# Fitting a minibinder to a YbaK domain

The binder covers a surface of short strands, loops and helix ends, where hydrophobic side chains lie among charged ones. The target is a YbaK/aminoacyl-tRNA synthetase-associated domain-containing protein from Candidatus Pacearchaeota, and the binder is a helical protein of 92 residues. All structures and outcomes here are computed, not measured.

Target sequence: MSTQKIKDLKLEDYLNKHKISYTLYNHPAVFTVAESDKITKHIPGLRIKNLFLKSDSGKYYLVCLNGHKRLDLKLLKSKLNEKKIHFASPEELKEELNLTPGSVSMLGMINSIKTHLIVDEEVWSSKLIGLHPNINTATLTLENSQLKKFCKSLDKSFEVINLE

Starting binder: MIFELDLKFDDKEDFKDFLFEEMIAAGFKVFRIFFNGIKKLKDVDIKRYKKLTKFAIEALEEYLEMIKDKNSELYKEVKKAKEEVEKELKKL

Co-folded model of the target and the binder:
Amino acid sequence: MSTQKIKDLKLEDYLNKHKISYTLYNHPAVFTVAESDKITKHIPGLRIKNLFLKSDSGKYYLVCLNGHKRLDLKLLKSKLNEKKIHFASPEELKEELNLTPGSVSMLGMINSIKTHLIVDEEVWSSKLIGLHPNINTATLTLENSQLKKFCKSLDKSFEVINLE
Amino acid sequence: MIFELDLKFDDKEDFKDFLFEEMIAAGFKVFRIFFNGIKKLKDVDIKRYKKLTKFAIEALEEYLEMIKDKNSELYKEVKKAKEEVEKELKKL
């Protein structure tokens, strides 16, 4: 099939082991608005953003939603029965998911110690999504069946929530 | 343009949450793109330029407090950016 390789070898091995098919697009990191529009306009699929959060109860959440939406923290708290949720530190992100800001991806869940994946219903029902393969110089696209295969491979570490 | 809708901020907390979402999702380098957009307000709406620049300084201060490793490259980048934004405000 494709001979292109994901730079994150652990992620590549994981996707191959679970027979998860994808399309890989390599590109420069975004530095300006003009470069962003040029670089990413040819890549299909719903762009998602991934936000790494921590509750006062000590739980970690990785929330995946449409990249053009804002996360409603009040709605999220209510849906999760949490009193307070805030952005986790870059160090906690590195410890939990082996990621840095700018390269946060649901695919980092392969490294999770105790993080819960939260997938917005819009993302869950999308035909095709685009996300970083744990590095911001590439975009990986997944068909819906492959997204669902990935999430189910995480065992019980994911949940679908309506964040609209 | 991903920042087109977000330049209309009147609430400091909303600005901070937006900026953190973008810096977490796209990385800290996106801050420069965002601040370049704010700088375009200098000649059009000086009061809003000053307000958003002050919000940016406060958001960067909060980000610096969040970063635990004061020797990290991220910390150095955020600190440098805050100093540059403070310098811009002093020119007024």

Each candidate carries mutations in the parent, the best binder up to that point.

## The first helix and its neighboring loops

The binder's Glu21 forms a salt bridge with target Lys49, lies against Leu51, Arg70, Leu71 and Phe87, and hydrogen-bonds to the Leu71 backbone. With glutamine in place of Glu21, is predicted binding better or worse?

Better, and this candidate becomes the parent. Glutamine gives up Lys49 and Arg70 but keeps the hydrogen bond and hydrophobic neighbors, while the binder's Asp17 gains a salt bridge with target Arg70. That new pairing may offset the lost one.

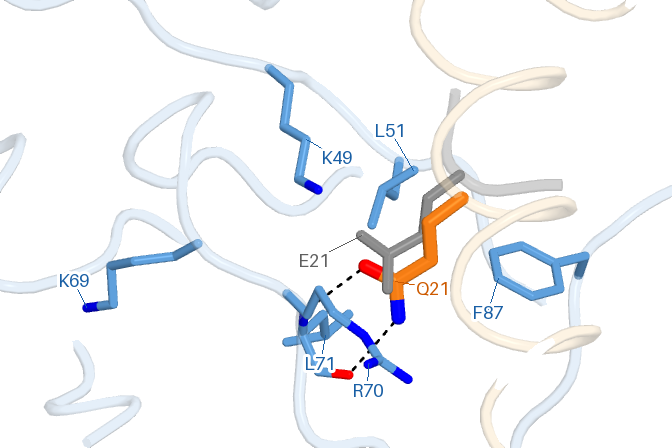
Glutamine in place of Glu21 near target Lys49, Leu51, Arg70, Leu71 and Phe87, with the old side chain gray, the new one orange and target residues blue. In every panel, a dashed line is a polar contact in that particular model; the discussion ignores those that don't recur across predictions.

The binder's Gly27, in a loop, only grazes target Pro101 and Gly102. Is weaker binding predicted with leucine in place of Gly27?

Yes, much weaker binding is predicted, and the model cannot place the binder reliably. The turn may need glycine's backbone freedom, or lack room for a large side chain.

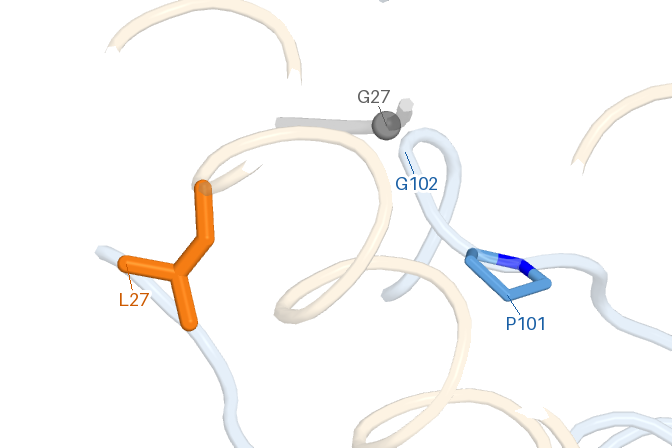
Leucine in place of Gly27, overlaid on the parent's pose beside target Pro101 and Gly102.

The binder's Glu4 brushes target His68, Phe20 rests on target Phe87, and Glu22 pairs with target Lys49. Is predicted binding lower or higher with lysine in place of Glu4, methionine in place of Phe20 and glutamine in place of Glu22?

Lower. Lys4 finds no lasting partner, Met20 still meets Phe87, and Gln22 hardly reaches Lys49. The lost salt bridge is a plausible cause, though no mutation is tested alone.

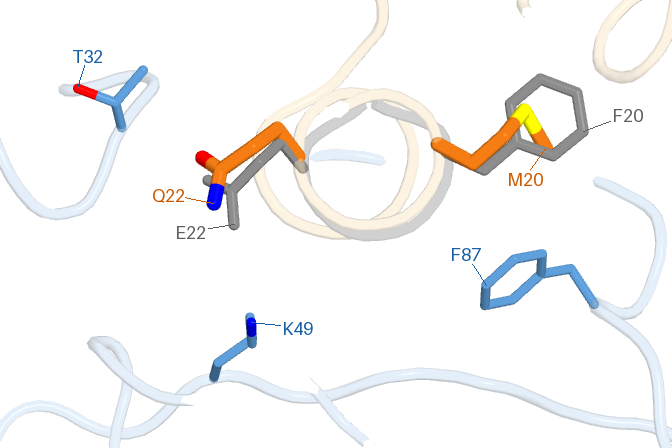
Methionine in place of Phe20 and glutamine in place of Glu22, with target Thr32, Lys49 and Phe87.

The binder's Gln21 holds the target's Leu71 backbone beside Leu51 and Phe87, while Ile67 and Leu74 lean on target Pro90. Would ordering phenylalanine in place of Gln21, threonine in place of Ile67 and methionine in place of Leu74 be expected to give a better binder?

No, a far worse one is predicted, with no dependable docking position. Phenylalanine cannot make the side-chain hydrogen bond, and threonine offers Pro90 less hydrophobic surface, but the blame cannot be divided.

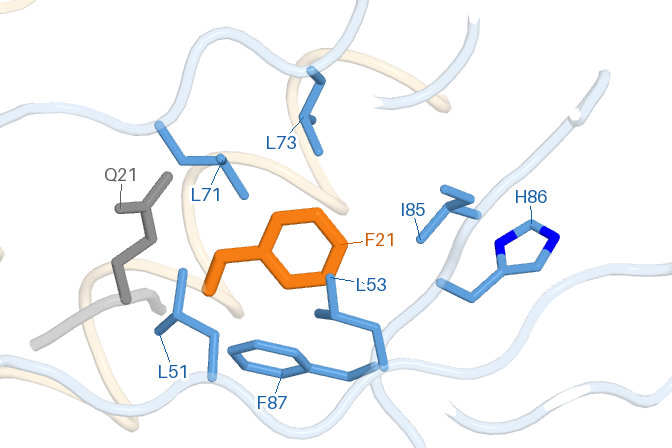
Phenylalanine in place of Gln21 among target Leu51, Leu71, Leu73 and Phe87.

The binder's Phe18 lies against target Arg70. True or false: aspartate in place of Phe18 would boost predicted affinity.

False; predicted affinity falls sharply, and the binder's placement becomes uncertain. An acid might seem a natural partner for arginine, but the ring probably supplies packing, against Arg70 or within the binder, that a short charged group cannot.

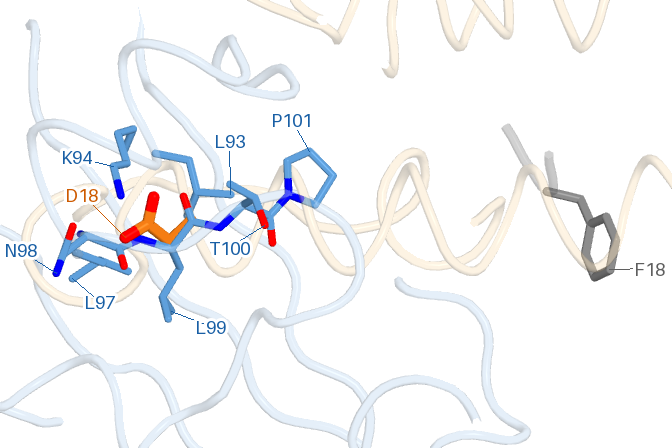
Aspartate in place of Phe18, overlaid on the parent's pose, with target Leu93, Lys94 and Leu97 through Pro101.

## The target's stretch from Phe87 to Glu92

The binder's Met66, on the third helix, spans target Phe87, Ser89 and Pro90. Is there any predicted binding benefit from phenylalanine in place of Met66?

None; it is a predicted liability. The ring keeps those neighbors and adds Ala88, but the binder's Gln21 leaves target Leu51, Ile67 leaves Pro90, and Ile24 loses its backbone hydrogen bond to target Gly102. The rigid ring seems to shift the binder at the expense of other contacts.

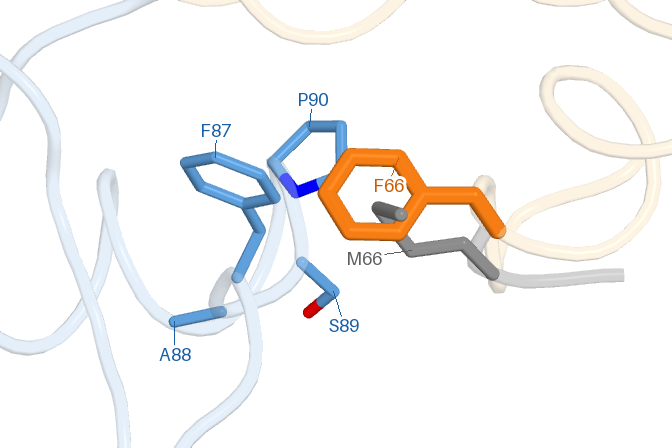
Phenylalanine in place of Met66 beside target Phe87, Ala88, Ser89 and Pro90.

The binder's Phe20 meets target Phe87 ring to ring. With tryptophan in place of Phe20, is predicted binding better or worse?

Worse. Tryptophan still touches Phe87, but the backbone bond from the binder's Ile24 to target Gly102 again disappears. The larger ring may nudge the first helix out of position.

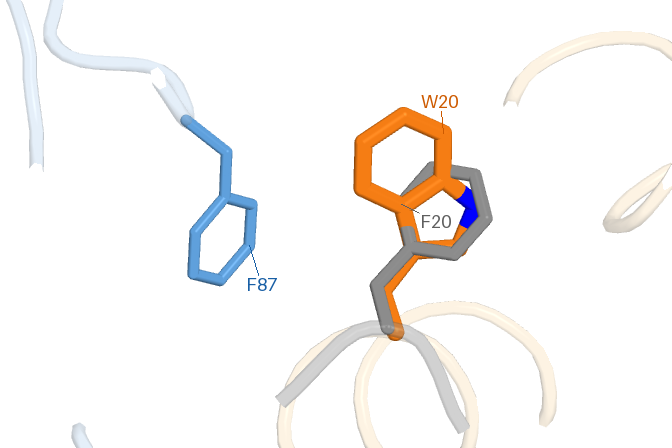
Tryptophan in place of Phe20 beside target Phe87.

The binder's Asp14 holds target Arg70 by a salt bridge and a backbone hydrogen bond. Its Ile67 touches target Pro90, and its Lys68 lies against target Glu91, bonds to it through the backbone and pairs with Glu92. Is weaker binding expected with serine in place of Asp14, phenylalanine in place of Ile67 and histidine in place of Lys68?

Yes, weaker binding is predicted. Ser14 scarcely meets Arg70, and His68 keeps the backbone bond but only leans on Glu92. Phe67 and the binder's Asp69 add packing against Glu91, and Leu74 reaches target Pro101. These gains apparently fail to repay the lost charge pairs, although the mutations are not separated.

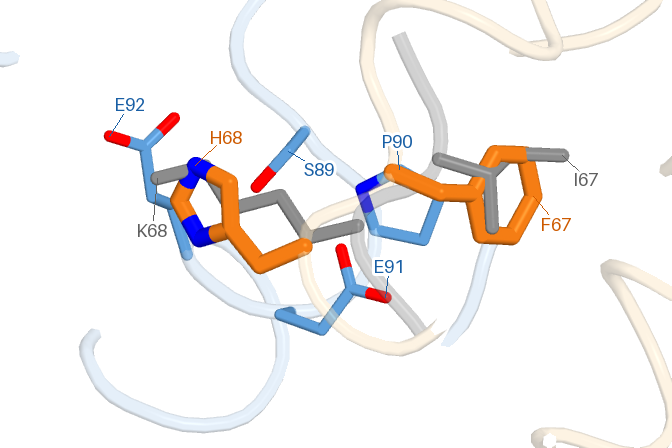
Histidine in place of Lys68 and phenylalanine in place of Ile67, with target Ser89, Pro90, Glu91 and Glu92.

The binder's Gln21 bonds to target Leu71 beside Leu51 and Phe87, Val30 has no regular partner, and Leu74 rests on target Pro90. Is predicted binding lower or higher with glutamate in place of Gln21, asparagine in place of Val30 and valine in place of Leu74?

Much lower. Glu21 regains target Lys49, Asn30 reaches target Thr32, and Val74 stays on Pro90. The binder's Asp17 loses its salt bridge with Arg70, and Met66 trades target Phe87 for Ala88. The contacts hardly explain so large a drop; the other mutations at 30 and 74 may disturb the binder's own packing.

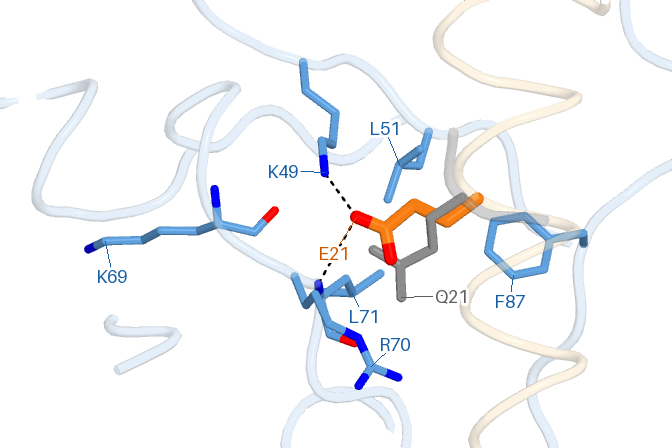
Glutamate in place of Gln21 near target Lys49, Leu51, Arg70, Leu71 and Phe87.

The binder's Met66 still covers target Phe87, Ser89 and Pro90. Would ordering glutamate in place of Met66 be expected to give a better binder?

No, a far worse one is predicted. Glutamate only skims those residues and Glu91, and the binder's Ile24 loses its bond to target Gly102. A negative charge probably suits neither the hydrophobic rings nor the nearby acid.

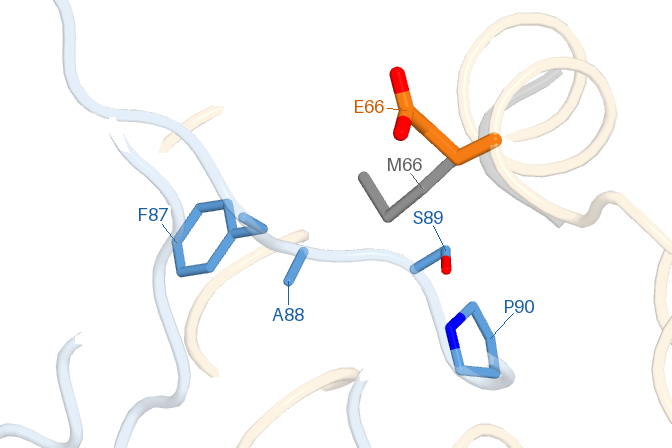
Glutamate in place of Met66 beside target Phe87, Ala88, Ser89 and Pro90.

## Around the target's Leu51 and Gly102

The binder's Ile24 sits against target Leu51 and Phe87, its backbone bonded to that of Gly102. True or false: methionine in place of Ile24 would boost predicted affinity.

True, predicted affinity goes up, and this candidate becomes the parent. Methionine keeps Leu51 and the backbone bond, and exchanges Phe87 for target Phe52 and Val104. Its longer, unbranched chain likely reaches further into this hydrophobic recess.

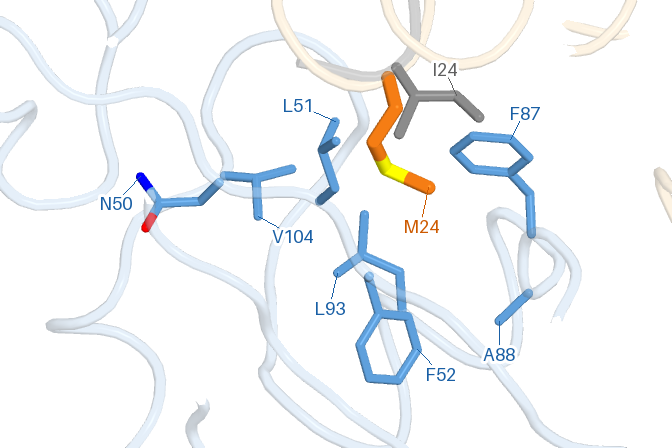
Methionine in place of Ile24 among target Leu51, Phe52, Phe87 and Val104.

The binder's Gly27 grazes target Pro101 and Gly102, Lys29 lies on target Phe31, and Met66 now meets target Phe87 and Ser89. Is there any predicted binding benefit from tyrosine in place of Gly27, valine in place of Lys29 and leucine in place of Met66?

None; together they are a large predicted liability. Tyr27 rests on Pro101, Val29 loses Phe31, and Leu66 covers Ala88 through Pro90. The binder's Met24 slips from target Leu51 and Phe52 onto Phe87, and Asp17 leaves target Leu73. The earlier leucine at 27 makes tyrosine a suspect, though it is not isolated here.

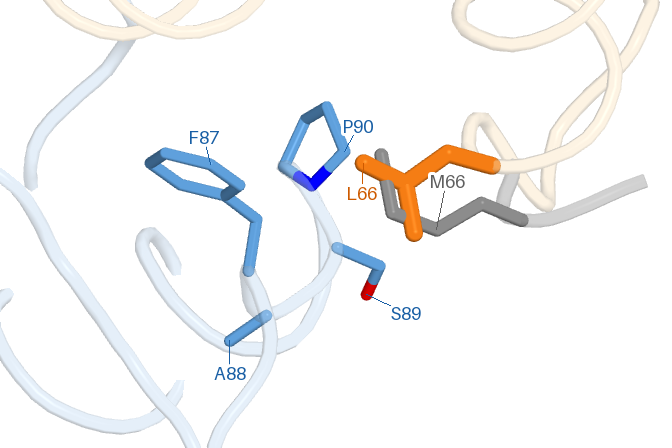
Leucine in place of Met66 beside target Phe87, Ala88, Ser89 and Pro90.

The binder's Met1 has no consistent partner, Gln21 bonds to target Leu71 beside Leu51 and Phe87, and Ile67 touches target Pro90. With serine in place of Met1, glutamate in place of Gln21 and leucine in place of Ile67, is predicted binding better or worse?

Better, and all three mutations pass into the new parent. Ser1 meets target Val33, Glu21 recovers the Lys49 salt bridge and its contact with Arg70, and Leu67 stays on Pro90. The binder's Tyr63 joins it there and Ile33 reaches target Thr32, while Met66 leaves Phe87. No single mutation can take the credit. Since glutamine earlier outperforms glutamate at 21, the preference may depend on the surrounding residues.

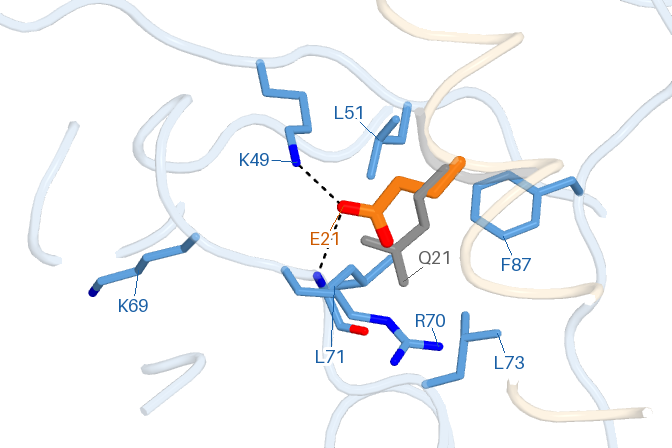
Glutamate in place of Gln21 near target Lys49, Leu51, Arg70, Leu71, Leu73 and Phe87.

The binder's Ser1 touches target Val33, Ala25 touches target Lys49, and Met66 touches target Ser89. Is weaker binding predicted with valine in place of Ser1, leucine in place of Ala25 and tyrosine in place of Met66?

Yes, weaker binding is expected. Val1 loses its partner, Leu25 adds target Leu51, and Tyr66 moves to target His86. Despite gains elsewhere, including a salt bridge from the binder's Lys68 to target Glu95, Glu21 no longer nestles against Lys49, Arg70 and Leu71. Added bulk at 25 or 66 may dislodge it.

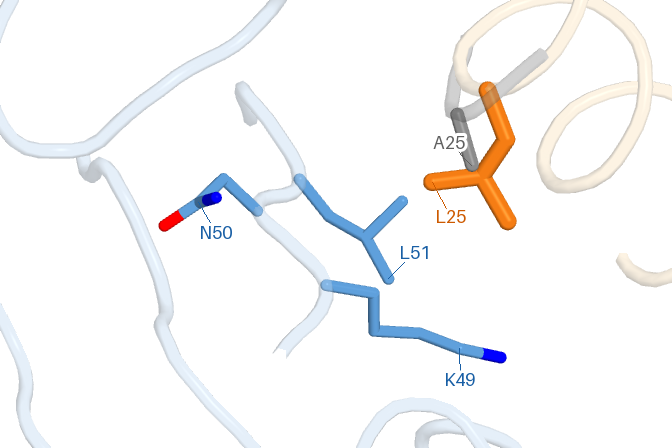
Leucine in place of Ala25 beside target Lys49, Asn50 and Leu51.

The binder's Ala26 makes only glancing contact with target Phe31 and Gly102. Is predicted binding lower or higher with asparagine in place of Ala26?

Neither; it is essentially the same, and the parent stays. Asparagine merely brushes Gly102, suggesting that this position contributes little.

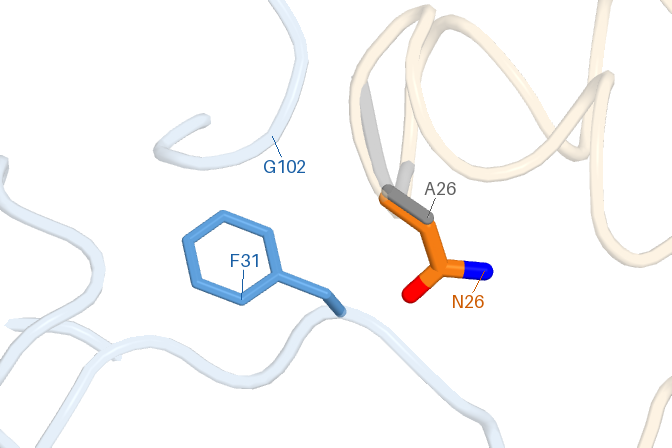
Asparagine in place of Ala26 near target Phe31 and Gly102.

## The whole interface

The best design has serine in place of Met1, methionine in place of Ile24 and leucine in place of Ile67, with position 21 back at glutamate. It is predicted to bind far better than the starting binder, with a confidently modelled interface.

Final binder: SIFELDLKFDDKEDFKDFLFEEMMAAGFKVFRIFFNGIKKLKDVDIKRYKKLTKFAIEALEEYLEMLKDKNSELYKEVKKAKEEVEKELKKL

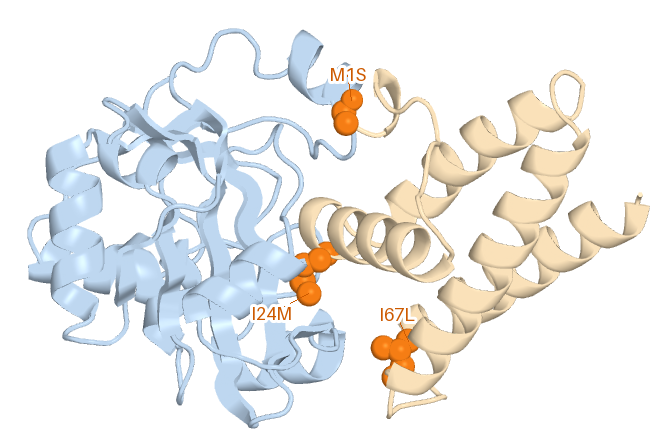
The final complex, with the target pale blue, the binder pale orange and side chains that differ from the start as orange spheres.

The predictions favor a first helix that carries most of the interface. Binder position 24 suits a flexible hydrophobic chain that reaches target Leu51, Phe52 and Val104 while its backbone bonds to Gly102. Position 21 suits glutamate or glutamine, either of which can hydrogen-bond to target Leu71. Phenylalanines at 18 and 20 cover target Arg70 and Phe87, and acids at 14 and 22 pair with Arg70 and Lys49.

At the other patch, the predictions favor methionine at binder position 66, hydrophobic side chains at 63, 67 and 74 around target Pro90, and backbone bonds from 68 and 69 to target Glu91. They disfavor bulk in place of the binder's Gly27, aspartate at 18, tryptophan at 20, and a ring or an acid at 66. An extra local contact is rarely worth having if it unseats the first helix.